Mutations in a nanobody directed at an ATP-cone protein

The target was an ATP-cone domain-containing protein from the Microgenomates group, with the sequence: MRGVYNVKKKSGMTEPFDRSKVAGGVVRAGGTAEIAEQVATEVEAWLPTAAVDETVEAEQIRLKVIEVLKQIDPATAASFEAFKKVAEAGGV

The starting nanobody, numbered sequentially along its chain, was: QVQLQESGGGLVQAGGSLRLSCAASGSTSGIFGMGWYRQAPGKEREQVAGIFGRSRTYYADSVKGRFTISRDNDTVYLQMNSLKPEDTAVYYCAAIVLLSSGSSEATPYWGQGTQVTVSS

The two are predicted to dock like this:
Amino acid sequence: MRGVYNVKKKSGMTEPFDRSKVAGGVVRAGGTAEIAEQVATEVEAWLPTAAVDETVEAEQIRLKVIEVLKQIDPATAASFEAFKKVAEAGGV
Amino acid sequence: QVQLQESGGGLVQAGGSLRLSCAASGSTSGIFGMGWYRQAPGKEREQVAGIFGRSRTYYADSVKGRFTISRDNDTVYLQMNSLKPEDTAVYYCAAIVLLSSGSSEATPYWGQGTQVTVSS
């Protein structure tokens, strides 16, 4: 359901779900374009089961990305998680 | 366990070229990927390019066609052509190292940074 769901950030702000941001994050962590697209597709398909009032928390999306990656590309999952730990320390 | 040493930064005129190098030393057998980030004054750090596994690469849209990342063993290079004043930043080398074979955990390592200044 493209464009039907919103993402609530830790800041409290919301924005429309954008699957390209999911795919981009996977590629930046070292995933192939094919894996990034698969992850984006699976996250998008999962949104209806996770959403409350068509809204999903950004952290829920992050955890789902990691869950999917661990099944199909564990090394990229590790890289993706490692970048989050750095972002918490340095605001990336 | 991993140390990263950058070199090759400096001052260059717009349109010029620079080649950055980053040598990894220490426990390098677990390196999953290496890459370059940059941070300009007043801006957030951004990923410029990455190289993962044998030769899979990522480039930021702002540098596609101008920058080329390559890797030779534990040294990564960034060839920067057609430089623009907007490329002025501190460039940081980074490596993502897997904790063990088959692990879903990794540790990032960072270099100290090298200044690139592009004058108009």

All structures and binding effects described here, however plausible, were computed rather than measured.

As long as it carried F52L and T107K, the first candidate was predicted to bind far more weakly than the starting design, which served as the reference. The binder's Phe52, in CDR2, had rested on target Ala29 and Gly30, where a helix gives way to a loop, while Thr107 in CDR3 had no stable partner. The candidate could not be placed reliably on the target. Leucine may have covered this exposed backbone less well than a flat ring, although the added lysine could also have contributed.

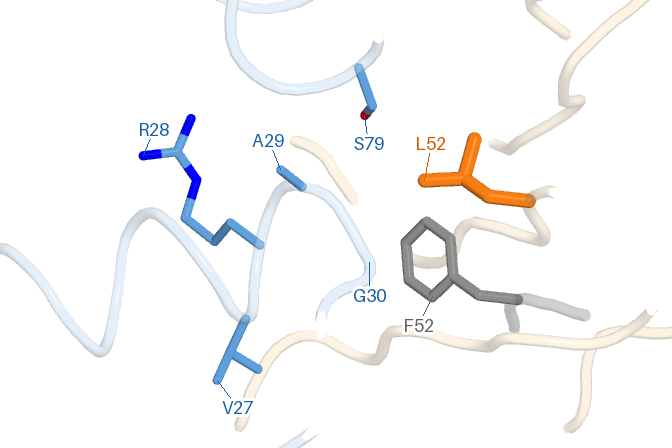
F52L beside target Arg28, Ala29 and Gly30, with the old side chain in gray, the new one in orange and target residues in blue. Throughout, dashed lines are the polar contacts of just the one model drawn; only those that persist from model to model count as bonds in the text.

The combination F52V, S103V and S104L was flagged with a steep drop in predicted affinity. Valine shortened the side chain facing target Ala29 and Gly30, and greasy residues replaced two CDR3 serines that had only grazed the target around Pro74. No dependable binding arrangement emerged, so the damage could not be localized.

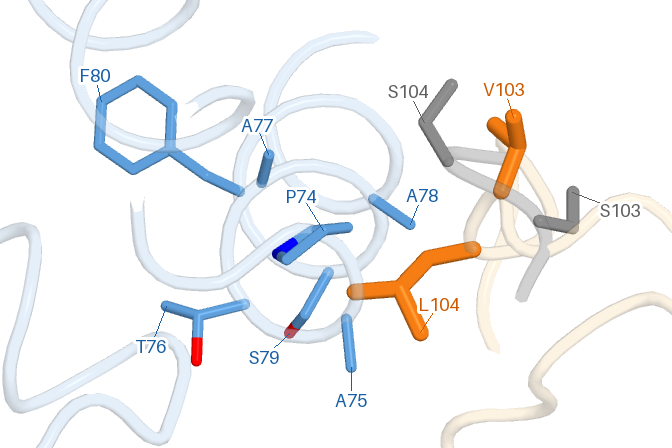
S103V and S104L, overlaid on the reference pose, near target Pro74, Ala75 and Ala78.

The variant with F52S, S103H and S104G gave a large loss of predicted affinity, and its position on the target was uncertain. Serine offered little nonpolar surface to target Ala29 and Gly30. Since the CDR3 substitutions differed from those just tried, removal of the binder's Phe52 was the likeliest shared cause.

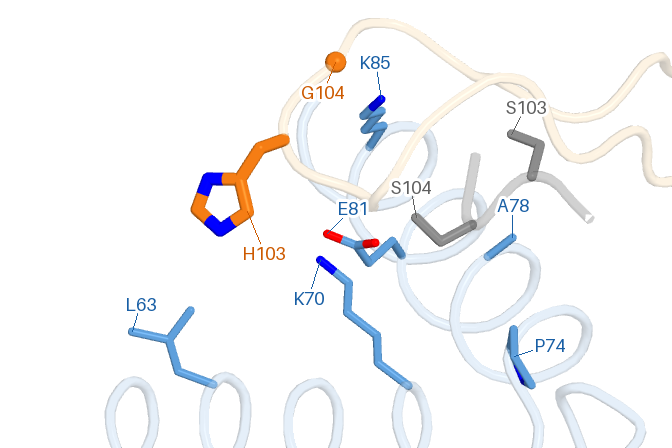
S103H and S104G, overlaid on the reference pose, near target Lys70, Pro74 and Glu81.

What G30N, Y58F and L99A did to modelled binding was strengthen it, and all three were carried into a new reference. The binder's Tyr58, in CDR2, had lain against target Val27 and Arg28 and hydrogen-bonded to the arginine. Phe58 kept only the packing on Arg28, suggesting that the ring mattered more than its hydroxyl. Binder Ile96 also gained a contact with target Ala82. Binder positions 30 and 99 had no lasting contacts before or after, and the source of the gain remained unresolved.

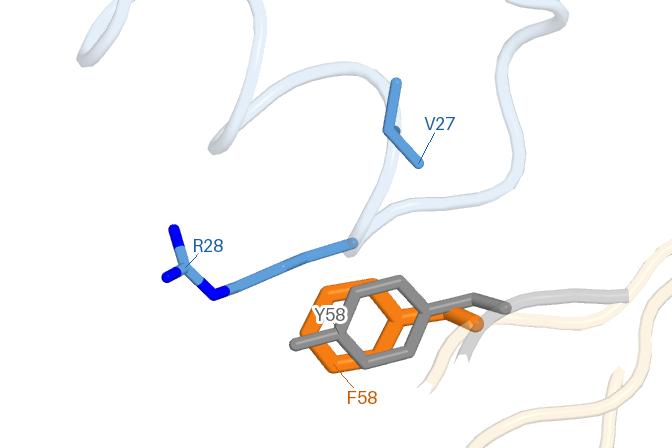
Y58F beside target Val27 and Arg28.

Summed up briefly, F32Y, L98Y and E105K were far worse in predicted binding. The binder's Phe32, in CDR1, had bridged target Gly30 and the helical residues Ala75, Thr76 and Ser79, whereas tyrosine retained only Ala75 and Ser79, perhaps because the site had no room for its hydroxyl. In CDR3, Tyr98 kept leucine's contact with target Ala75 and added a hydrogen bond to its backbone and packing on Ala78. Lys105 lost the glutamate's faint contact with Ala78. The new interactions evidently did not compensate for the other changes.

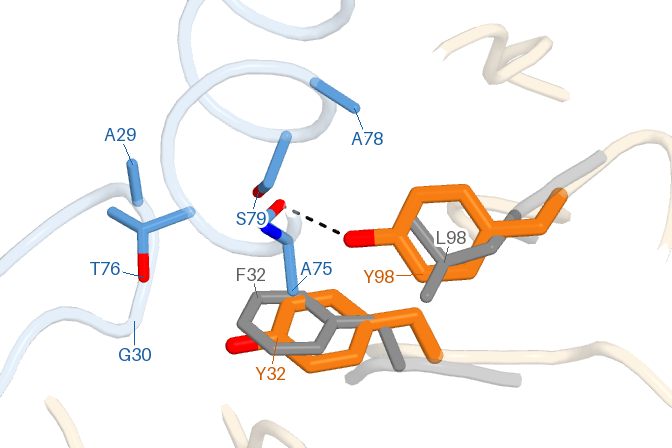
F32Y and L98Y near target Gly30, Ala75, Thr76, Ala78 and Ser79.

With F32V, L98H and S103D present, the binder was expected to fall far behind the reference. No trustworthy complex was obtained. Valine was probably too short to span target Gly30 and the neighbouring helix as Phe32 had, while histidine and aspartate brought polar groups to the nonpolar surface around target Ala75.

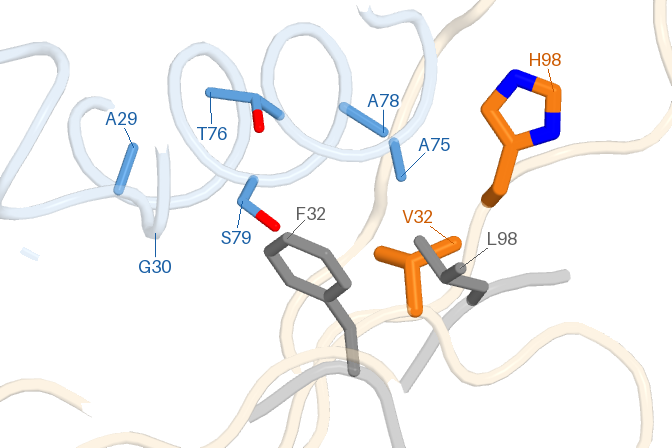
F32V and L98H near target Gly30, Ala75, Thr76 and Ser79.

The pair F32W and F58A registered a decline in predicted affinity. The binder's Trp32 still reached target Gly30, Ala75 and Thr76 but lost Ser79, and Ala58 only brushed Val27 and the Arg28 that phenylalanine had covered. The binder shifted, bringing its Ala94 and Trp110 onto target Phe83 and drawing Ile96 off Ala82. Either the enlarged ring or the missing one could have displaced it.

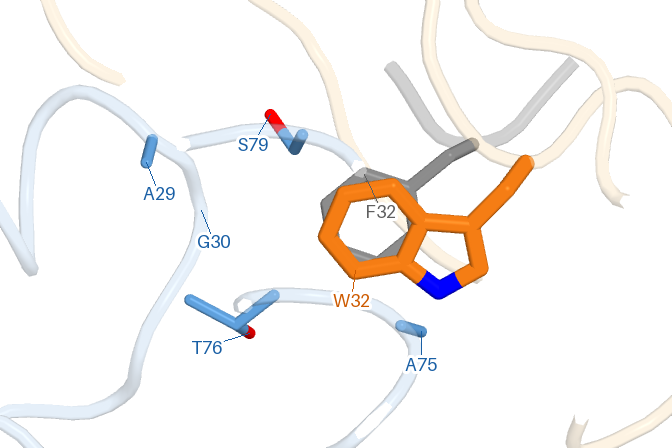
F32W near target Gly30, Ala75, Thr76 and Ser79.

Introducing F32L, L98I and G102S led to a large predicted loss of affinity, with no well-defined placement. Leucine preserved the hydrophobicity of binder Phe32 but not its flat shape, which suggested that greasiness alone was insufficient. Isoleucine also altered the branching against target Ala75, however, and serine replaced a flexible CDR3 glycine at the edge of target Pro74.

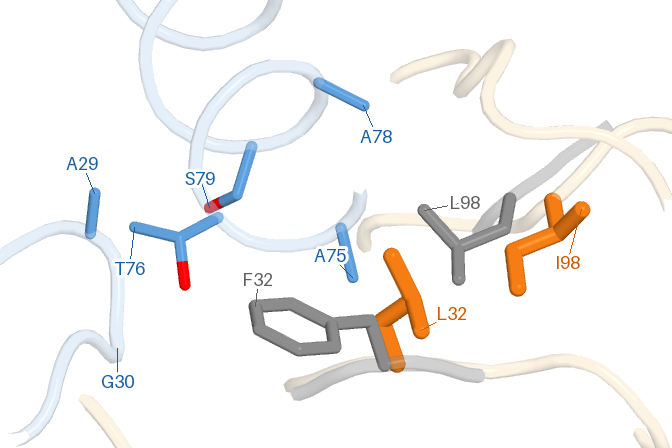
F32L and L98I near target Gly30, Ala75, Thr76 and Ser79.

The effect of F52V with S104N was to weaken computed binding severely. In this reference, binder Phe52 covered target Arg28 as well as Ala29 and Gly30, and the candidate could not be positioned with confidence. Asparagine was a mild change at a peripheral serine, so the missing ring seemed the more probable cause.

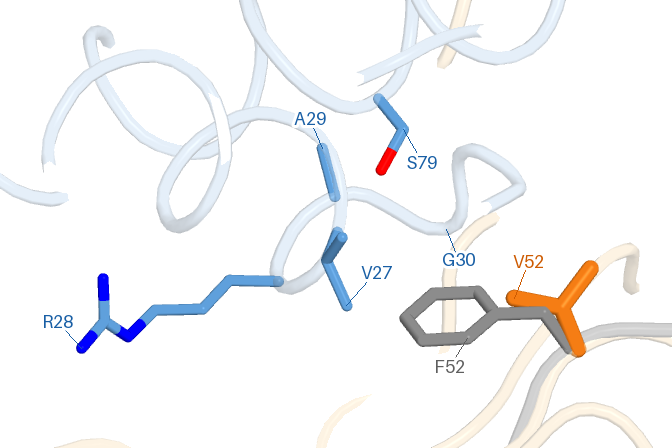
F52V, overlaid on the reference pose, beside target Arg28, Ala29 and Gly30.

For F52E, S103N and S104P, the predicted verdict was much worse. A glutamate might in principle have paired with target Arg28, but it also placed a charge against Ala29 and Gly30, where burial would be costly. Proline could have constrained CDR3 as well. The modelling yielded no credible complex in which to test either explanation.

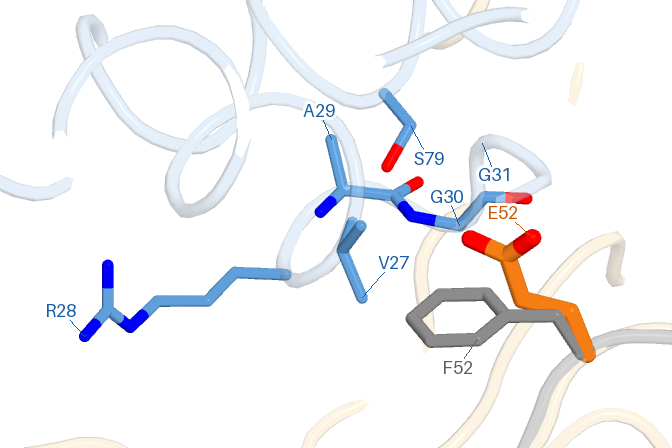
F52E, overlaid on the reference pose, beside target Arg28, Ala29 and Gly30.

Provided with S103M and A106W, the binder was predicted to underperform the reference badly, and its orientation was unresolved. The binder's Ala106, in CDR3, had sat directly on target Ala78, and Ser103 had skimmed the same helix. Facing alanines let two backbones approach closely, so the much larger tryptophan plausibly held the loop away.

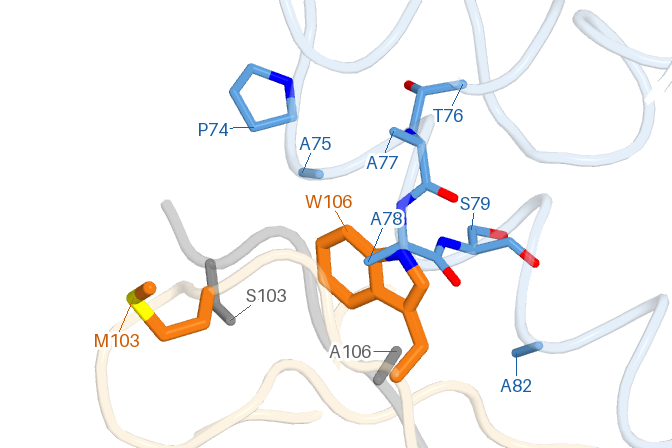
A106W and S103M, overlaid on the reference pose, near target Pro74, Ala75 and Ala78.

The candidate bearing F32I and F58R was marked sharply down in predicted affinity and lacked a reliable docked arrangement. It gave up both the ring bridging target Gly30 and the helix and the ring lying on target Arg28. The new arginine also set one positive charge beside another, and repulsion may have compounded the lost packing.

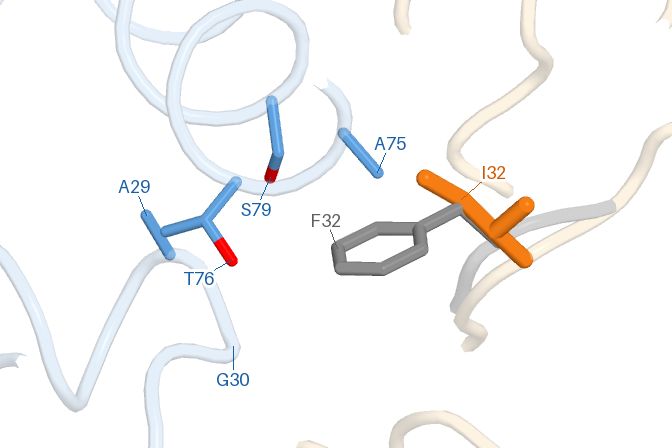
F32I, overlaid on the reference pose, near target Gly30, Ala75, Thr76 and Ser79.

The variant combining F52Q and S103W showed a large loss in expected affinity. Glutamine was uncharged, yet still a polar, flexible substitute for the ring over target Arg28, Ala29 and Gly30, while tryptophan added bulk near Pro74. As with each earlier replacement of binder Phe52, no convincing complex formed in the model.

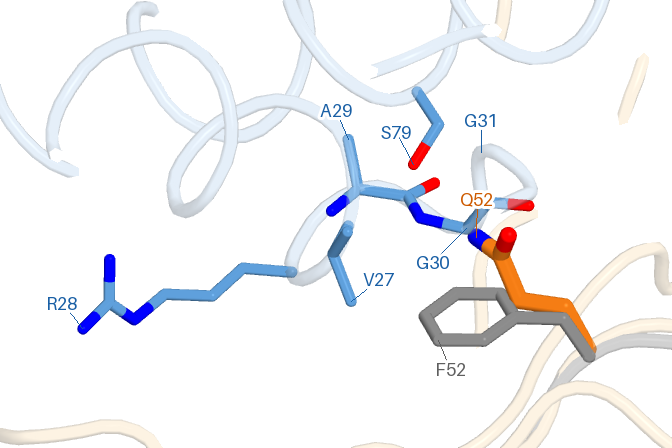
F52Q, overlaid on the reference pose, beside target Arg28, Ala29 and Gly30.

What S103I, E105I and A106Q did to predicted binding was weaken it greatly, leaving its geometry undetermined. All three lay in the stretch of CDR3 beside target Ala78. With the binder's aromatic residues intact, the result pointed to this loop as sensitive in its own right, possibly because glutamine, like tryptophan, was too large for position 106.

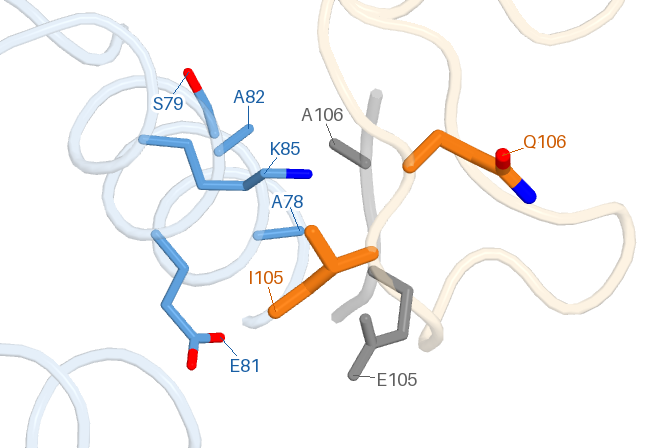
A106Q and E105I near target Ala78, Glu81 and Ala82.

In a word, L98Y, S103D and S104R were worse by prediction. The binder's Tyr98 again hydrogen-bonded to the backbone of target Ala75 and packed against Ala75 and Ala78. Asp103 settled onto Ala75, while Arg104 kept only a glancing contact with Ala78 where serine had skirted more of the surface. Binder Phe32 lost target Thr76, hinting that the remodelled CDR3 gained its contacts at a neighbour's expense.

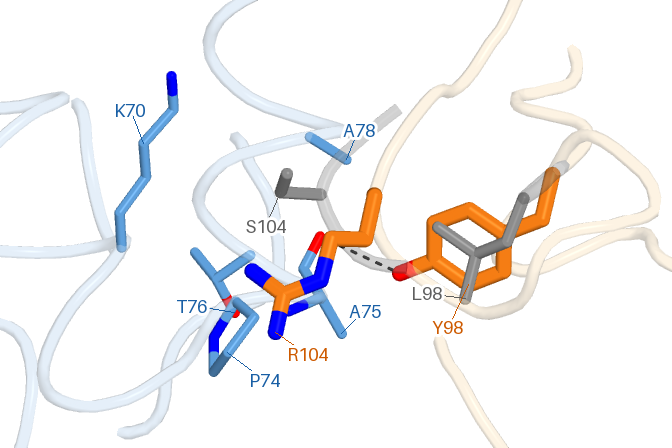
L98Y and S104R near target Lys70, Pro74, Ala75 and Ala78.

So long as F32L, F52L and S104R were included, the binder was computed to trail the reference by a wide margin. Both rings flanking target Gly30 had become leucines, and no secure binding mode was found. Arg104 had been compatible with a defined complex in the preceding candidate, which made the leucines the stronger suspects.

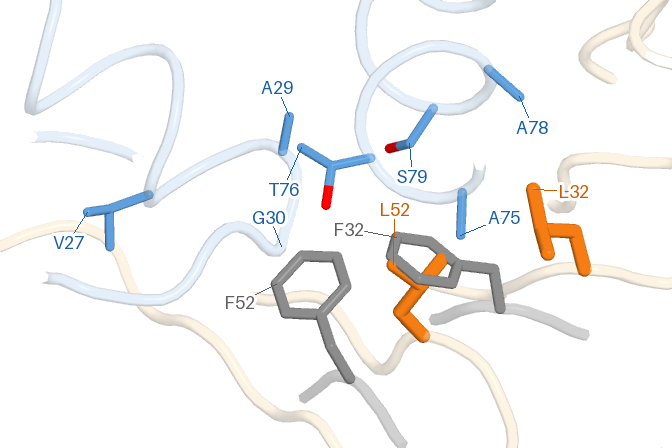
F32L and F52L near target Ala29, Gly30, Ala75 and Ser79.

The mutations E105Y and P108Y were flagged with a far lower predicted affinity. The binder's Pro108, late in CDR3, had fitted against target Ala82 and Val86, and Glu105 had just reached Ala78. Two tyrosines may have crowded this closely approached helix, although the candidate's placement was too doubtful to show a clash.

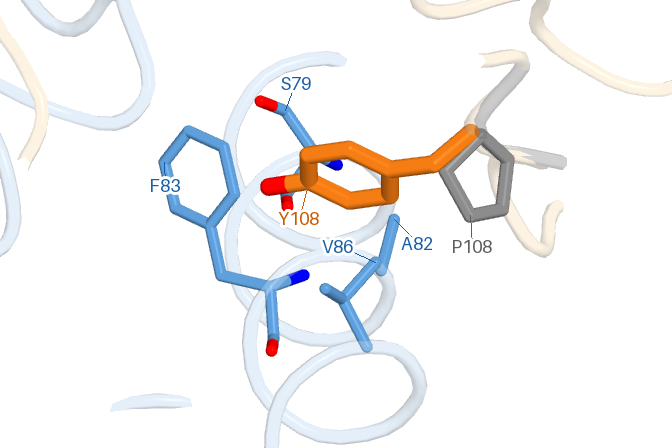
P108Y, overlaid on the reference pose, near target Ala82, Phe83 and Val86.

The variant with A106G and T107E gave a gain in predicted affinity and became the reference. Gly106 retained only a light contact with target Ala78, and Glu107, like threonine, had no regular partner. Nearby packing changed instead: binder Ala94, Pro108 and Trp110 met target Phe83, while Ile96 left Ala82 and Trp110 left Val86. Removing a methyl group may have let CDR3 reseat on the helix, but the glutamate's contribution could not be separated.

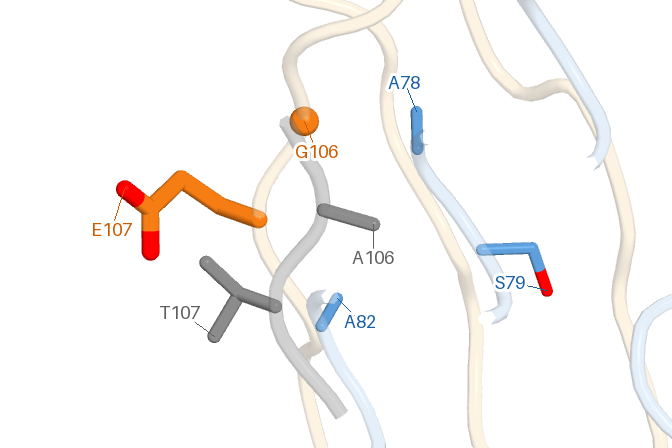
A106G and T107E near target Ala78, Ser79 and Ala82.

The effect of G53D and P108A was to strengthen predicted binding, and both were retained. Binder position 53, in CDR2, made no persistent contact as either glycine or aspartate. Ala108 kept proline's contact with target Ala82 but released Phe83, which the binder's framework Tyr37 now engaged. The smaller residue may have made room for that aromatic pairing, though an indirect effect of Asp53 was also possible.

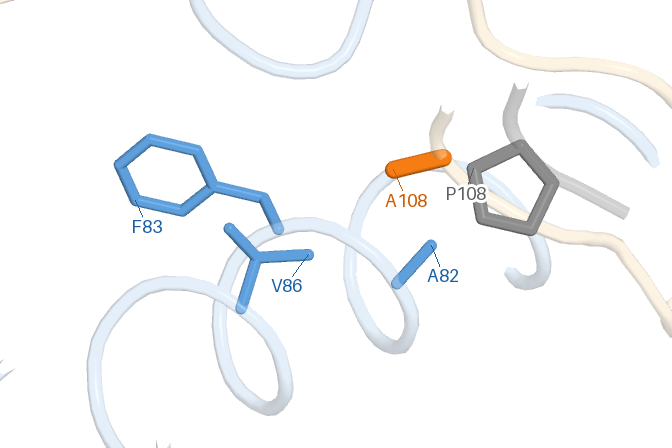
P108A near target Ala82, Phe83 and Val86.

This candidate was the best overall, combining G30N, G53D, Y58F, L99A, A106G, T107E and P108A. It was predicted to bind far better than the starting design, with moderate confidence in the modelled interface. Its sequence was: QVQLQESGGGLVQAGGSLRLSCAASGSTSNIFGMGWYRQAPGKEREQVAGIFDRSRTFYADSVKGRFTISRDNDTVYLQMNSLKPEDTAVYYCAAIVLASSGSSEGEAYWGQGTQVTVSS

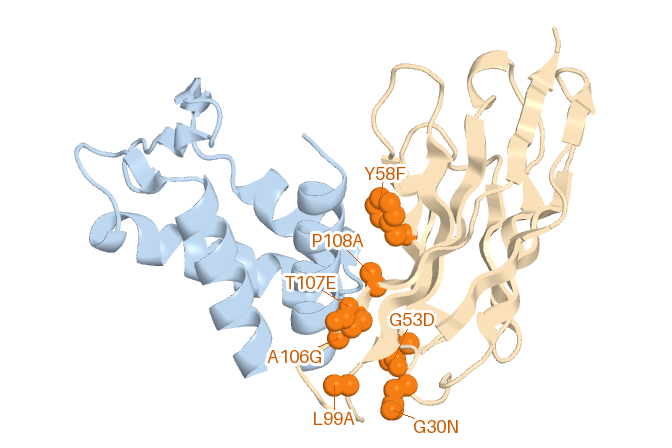
The final complex, with the target in pale blue, the binder in pale orange and side chains differing from the start as orange spheres.

Taken together, the predictions favored flat, nonpolar side chains over the target's small residues. Binder Phe32 bridged target Gly30, Ala75, Thr76 and Ser79, and Phe52 covered Arg28, Ala29 and Gly30. Every candidate replacing either ranked lower, although none carried that mutation alone. Target Arg28 was also met by binder Phe58, which needed no hydroxyl, and by framework Gln47, which hydrogen-bonded to its backbone. Binder Arg56 bonded to the backbone of target Gly30 and lay against Thr32.

Along the target helix, the predictions favored a compact CDR3, with Leu98 on target Ala75, Ile96 on Ser79, glycine at 106 and Ala108 on Ala82. Framework Tyr37 and Trp110 covered target Phe83 and Val86. At the edge, binder Ser104 rested on target Lys70 and Pro74, and Glu105 formed a salt bridge with Lys70, albeit close to the like-charged Glu81. The changes to avoid, on this computed evidence, were replacing either central phenylalanine, placing alanine or a positive charge at binder position 58, and adding bulk at positions 103 to 106 or 108, where the target appeared to prefer a close approach to additional contacts.